The target is a phage tail protein, or possibly one domain of it: MYKIIISVNNNEEVWTLPHCPPDFPIPQPEQHHETYEGLSRDYRRIGPLGLRHMEWTALLPVHRYPFMPSEASADGWAYVDFFDRWRDKKMPFRLIVLDSKGAARLNMPVTVNSFDVTVRKNGDLEYSIAVTEYRFIT

The starting binder is a 63-residue minibinder: MSPEEVEEIFDELLDSMRFLPDDLELAAEFARVNLEEGFGVTSPEIIEELIERFRKAYKEKLN

Predicted structure:
Amino acid sequence: MYKIIISVNNNEEVWTLPHCPPDFPIPQPEQHHETYEGLSRDYRRIGPLGLRHMEWTALLPVHRYPFMPSEASADGWAYVDFFDRWRDKKMPFRLIVLDSKGAARLNMPVTVNSFDVTVRKNGDLEYSIAVTEYRFIT
Amino acid sequence: MSPEEVEEIFDELLDSMRFLPDDLELAAEFARVNLEEGFGVTSPEIIEELIERFRKAYKEKLN
Repeated sequence: MYKIIISVNNNEEVWTLPHCPPDFPIPQPEQHHETYEGLSRDYRRIGPLGLRHMEWTALLPVHRYPFMPSEASADGWAYVDFFDRWRDKKMPFRLIVLDSKGAARLNMPVTVNSFDVTVRKNGDLEYSIAVTEYRFIT
Repeated sequence: MSPEEVEEIFDELLDSMRFLPDDLELAAEFARVNLEEGFGVTSPEIIEELIERFRKAYKEKLN
């Protein structure tokens, strides 16, 4: 089973998300090539990779379920507080996705575009999050 | 517990399927924790009935 890890501020806080939704896609960036006209023919310039964007919906449980990594918290509200604190400080997060062998298939800084939470009838939290890759200038 | 309450709980379990991996036994354990801890269902008969209904619905989702 894969893992999603969110960290901030040089690992000042590191959280393993309690739930990995099924079919979690690894984002693929668009490549921004240019075509320009020459005297007798067109030319193509290979351009840079764009920023990656991800959205997903998952659970932040308040009960411990068998799919949860052992290091993950069953206090779903602690994750909400974590996102609230560091978003308020205008800090980028680091998103890490580890495969079942512990290899990082995604490891990038991100900003949170939106973070929405609903309380389910059993008390568990459901959240939707949208993130965009962040690149430090220089 | 009324039949209406039982069906409301089962509808919530069905909605939870969209979060579950392709692992029937893990999904059934999730459903049990949901019933016992989340909804506070105490009747063993109701719990086992709902888990069996959930298993059937989950198998149909996998097909």

The site combines target strand residues T57, A58, L59, R120 and E126 with loops carrying H19, H63, Y65, P66, F67, K121 and N122, among others. All structures and binding outcomes here are computed predictions, and none comes from an assay. Each design makes replacements in the template, meaning the best binder so far.

## Design 1: L26Y/E37D

What does L26Y/E37D do in the binder's second helix? Predicted binding is much weaker. Binder L26 rests against target F67, and binder E37 against target H63, but the bulkier tyrosine and shorter aspartate only graze those partners. Either replacement could be responsible.

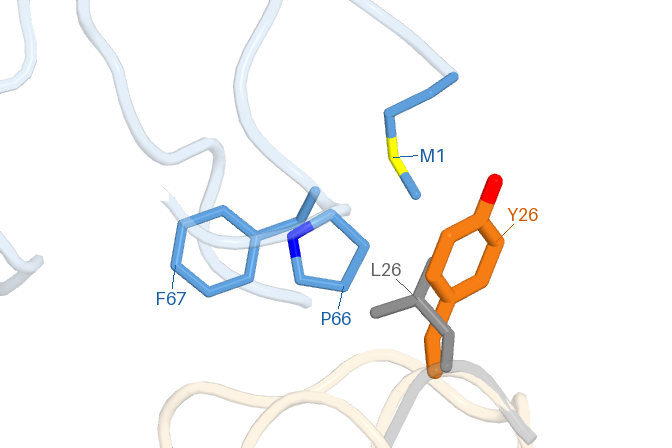
L26Y is shown with the old side chain in gray, the new one in orange, and target M1, P66 and F67 in blue. Each close-up shows one of several predicted models, with close polar atoms joined by dashes; only those that persist from model to model count as bonds in the text.

## Design 2: R18F

How does R18F fare in the first helix? Predicted affinity is far lower. The arginine forms a salt bridge with target E126, whereas phenylalanine merely brushes target P22. Binder D15 also loses its bridge to target R120, suggesting that these charges work as a network.

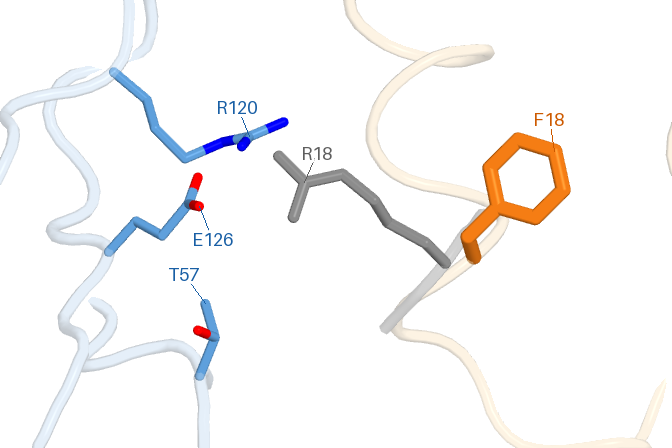
R18F is shown with target T57, R120 and E126.

## Design 3: F19W

What happens when F19W enlarges a ring in the first helix? The modelled interface deteriorates. Both residues lie against target H19, T57, A58, L59 and E126 and make a backbone hydrogen bond to that histidine, so the contacts do not explain the decline.

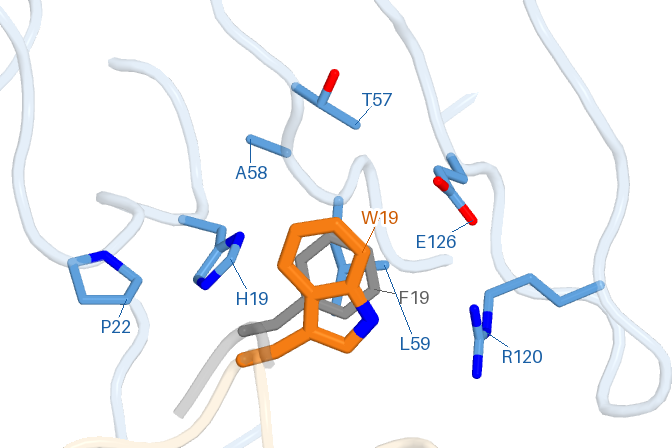
F19W is shown among target H19, T57, A58, L59 and E126.

## Design 4: L20K

What follows from L20K, in the loop after the first helix? This design is expected to be a much weaker binder. Leucine sits against target F67, while lysine finds no lasting partner. A charged side chain probably makes a poor cover for that hydrophobic ring.

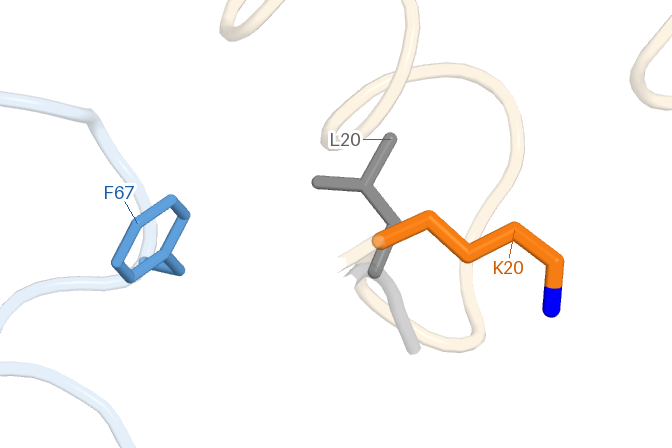
L20K is shown beside target F67.

## Design 5: G38Y

How does the second helix respond to G38Y? Predicted binding is greatly reduced. Glycine just reaches target H63 and N122, and with tyrosine the binder cannot be placed reliably. There may be too little room for a ring, or the backbone may need glycine's flexibility.

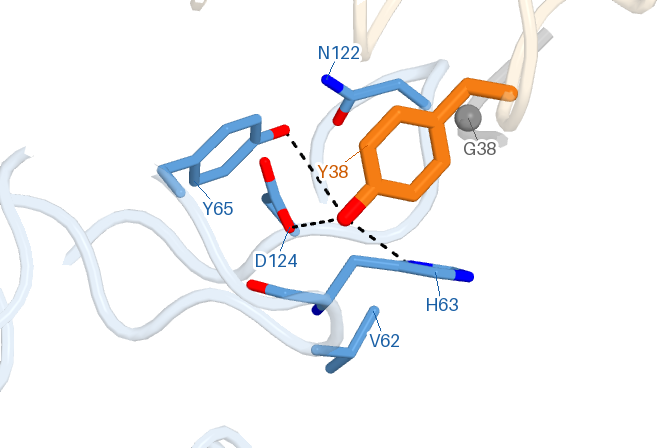
G38Y is shown near target H63, Y65 and N122.

## Design 6: E12N

What if E12N removes a charge from the first helix? Predicted affinity is lower. Glutamate forms a salt bridge with target R120, while asparagine only skims target R120, K121 and N122. The lost charge pairing is the likely cost.

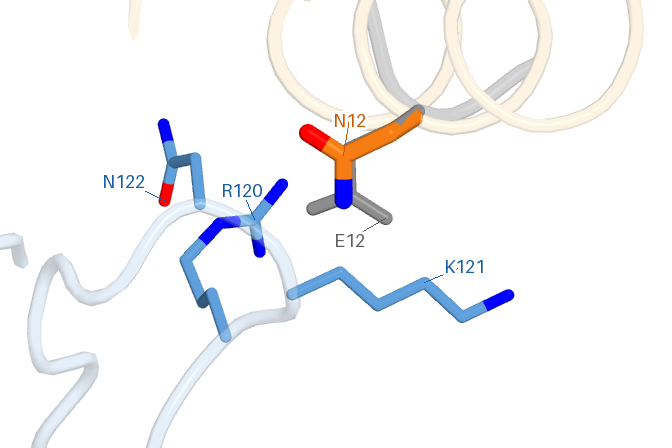
E12N is shown with target R120, K121 and N122.

## Design 7: E12R

And if E12R reverses that charge? Predicted binding is weaker. Arginine leans on target K121 but cannot replace the bridge to target R120. Together with E12N, this suggests that the basic patch prefers an acidic partner.

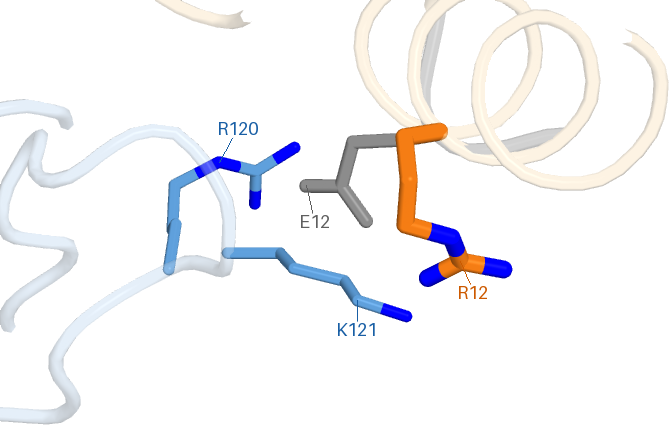
E12R is shown with target R120 and K121.

## Design 8: P21Y/V33L

What comes of P21Y/V33L, in the binder's loop and second helix? Predicted binding is essentially unchanged. Proline has no consistent partner, whereas tyrosine meets target M1, P22 and F67 and hydrogen-bonds to the backbone of target C20. Binder L33 keeps valine's contact with target Y65, but binder L26 loses target F67. Gains and losses may cancel, and the template stays.

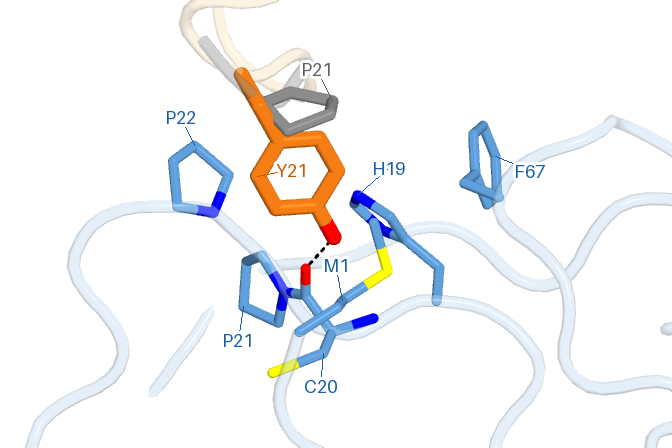
P21Y is shown with target M1, C20, P22 and F67.

## Design 9: E37Y

What is the effect of E37Y in the second helix? The modelled interface deteriorates. Glutamate lies along target H63, but tyrosine hardly meets it, so the ring perhaps fits less readily than the flexible acid.

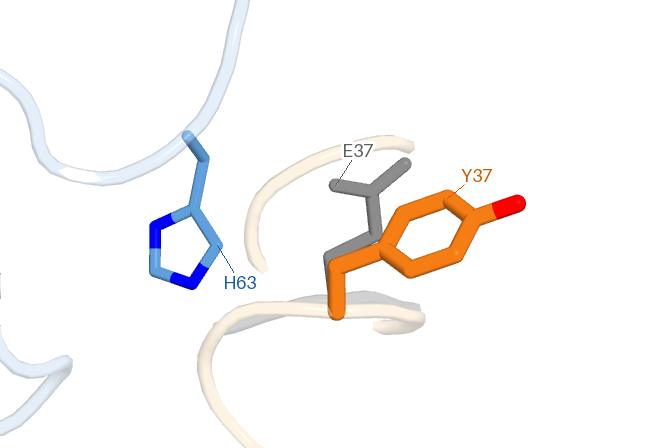
E37Y is shown beside target H63.

## Design 10: L26M

How does L26M fare in the same helix? Predicted affinity is higher, and this design becomes the template. Methionine keeps leucine's contact with target F67 and adds target P66, while binder P21 settles against target M1. A longer, flexible hydrophobic chain plausibly follows this target loop more closely.

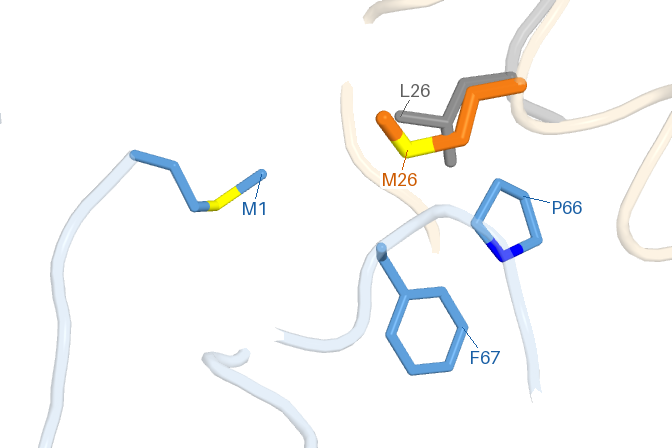
L26M is shown with target M1, P66 and F67.

## Design 11: F19M

What does methionine do in the first helix, as F19M? Predicted binding is much weaker. Binder residue 19 keeps the same partners, so the contacts give no clear reason, though a flat ring may cover the target strands better. Elsewhere, binder E12 switches from target K121, its partner in this template, to R120, which also gains a hydrogen bond from binder S16.

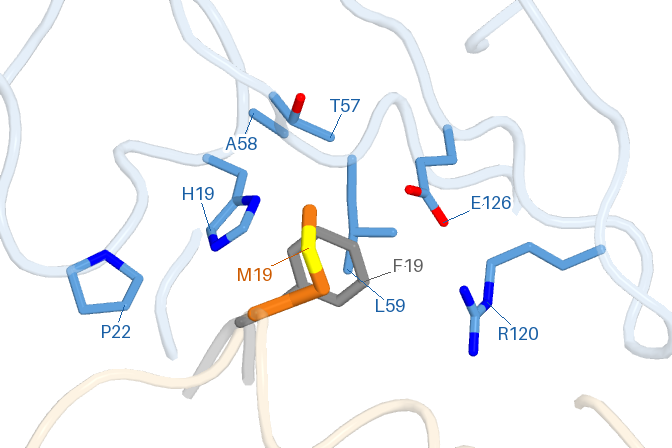
F19M is shown among target H19, T57, A58, L59 and E126.

## Design 12: L20Q

What happens with a neutral amide in the loop, L20Q? Predicted affinity is far lower. Glutamine gives up leucine's contact with target F67 and scarcely reaches target P22. Since lysine also loses that contact, polarity seems a likelier problem than charge alone.

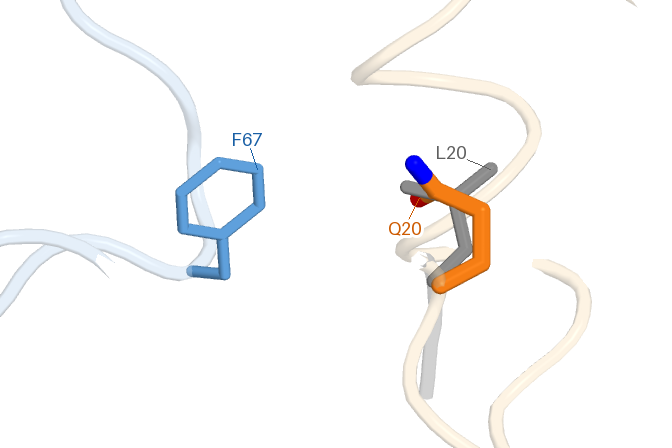
L20Q is shown beside target F67.

## Design 13: N34S

What if N34S shortens a side chain in the second helix? Predicted binding is improved, and S34 joins M26 in the template. Serine, like asparagine, hydrogen-bonds to target N122, perhaps with an easier fit. Binder E12 moves its bridge from target K121 to R120, and binder S16 gains a hydrogen bond to that arginine. Both shifts also accompany F19M, so they do not guarantee a gain.

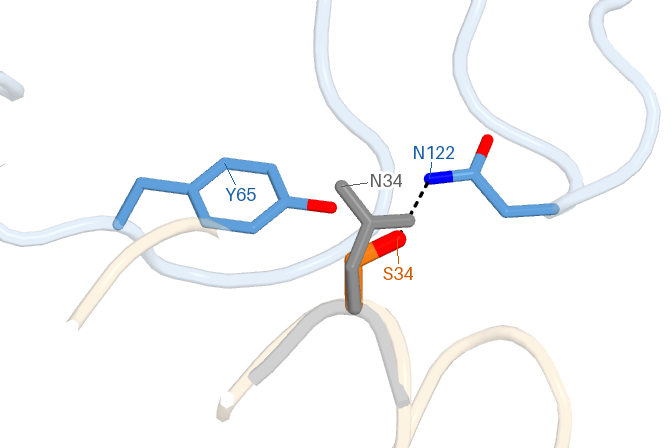
N34S is shown with target Y65 and N122.

## Design 14: M26F

How does a ring compare with methionine in M26F? The modelled interface deteriorates sharply. Phenylalanine retains target F67 but loses P66, and binder P21 parts from target M1. A rigid ring apparently cannot follow the surface as methionine does.

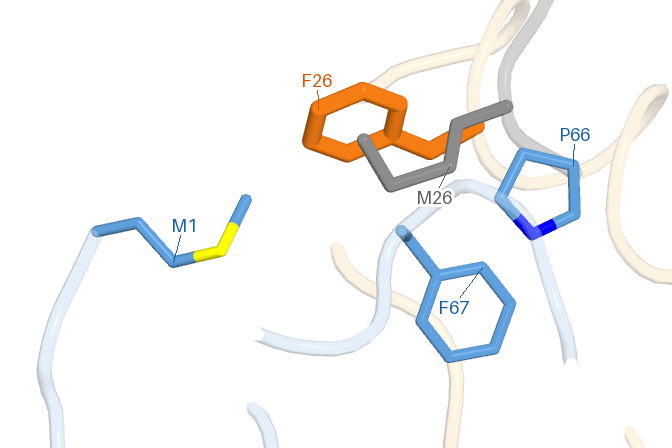
M26F is shown with target M1, P66 and F67.

## Design 15: L50I

What does L50I do in the third helix? Predicted affinity is about the same, and the template is kept. Neither side chain has a persistent target contact, which may be why the exchange matters little, although binder P21 loses target M1.

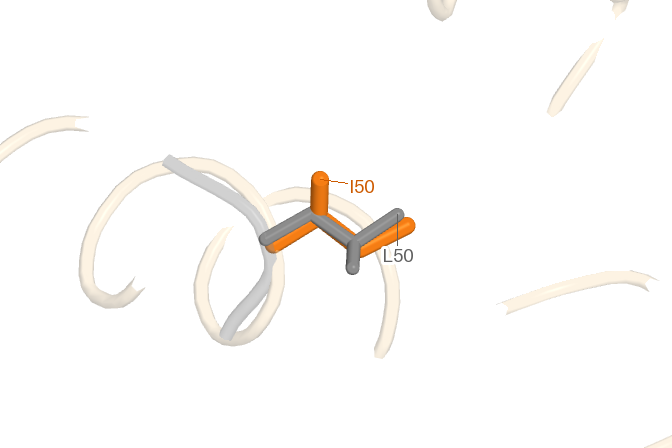
L50I is shown with no target residue near enough to draw.

## Design 16: F19S/F30Y

What results from F19S/F30Y, across the first two helices? The design is expected to be a far weaker binder. Serine keeps the backbone hydrogen bond to target H19 but loses all of phenylalanine's packing. Binder residue 30 still meets target Y65 and F67. F19S is thus the likelier cause, though it is not tested alone.

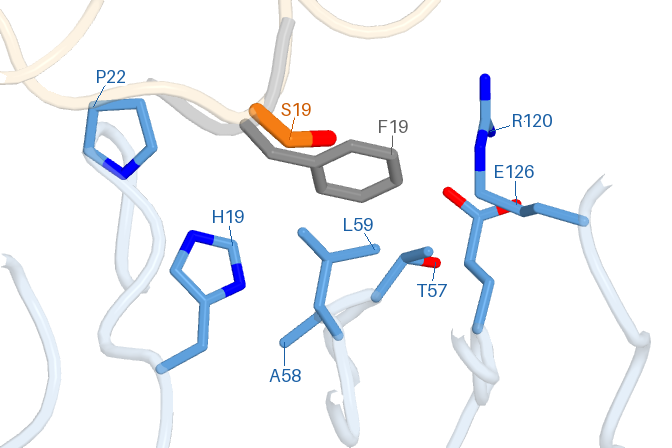
F19S is shown among target H19, T57, A58, L59 and E126.

## Design 17: F30Y/K61Y

And what of F30Y/K61Y, in the second and third helices? Predicted binding is stronger, and both replacements enter the template. Binder Y30 rests on target Y65 and F67 as phenylalanine does, and binder residue 61 has no stable target contact in either form. Binder S16 and P21 lose their contacts with target R120 and M1. None of this explains the gain, and neither replacement can take sole credit.

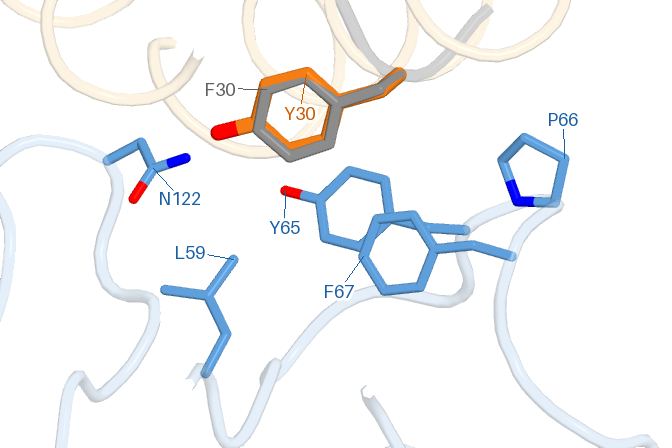
F30Y is shown with target L59, Y65, P66 and F67.

## What the predictions favor

The best design carries L26M/F30Y/N34S/K61Y, and its predicted binding is far stronger than the starting binder's: MSPEEVEEIFDELLDSMRFLPDDLEMAAEYARVSLEEGFGVTSPEIIEELIERFRKAYKEYLN

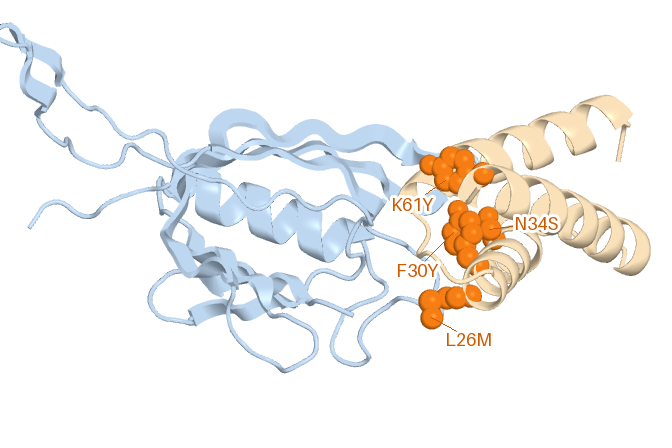
The final complex is shown with the target in pale blue, the binder in pale orange, and the side chains that differ from the start as orange spheres.

The predictions favor a closely fitted hydrophobic center. Binder F19 covers target T57, A58 and L59, and is preferred to tryptophan or methionine. The target loop from Y65 to F67 takes leucine at binder position 20, flexible methionine at 26, an aromatic ring at 30 and an aliphatic side chain at 33. In the final model, binder E29 also lies against target P66, and binder F39 against target K121 and N122.

Around this center, the predictions favor complementary polar groups: acidic binder E12 and D15 for target R120, basic binder R18 for target E126, a small hydrogen-bonding serine at binder 34 for target N122, and binder E37 along target H63. In the binder, they argue against removing the charges at 12 or 18, exchanging the phenylalanine at 19, making 20 polar, or placing aromatic rings at 26, 37 or 38.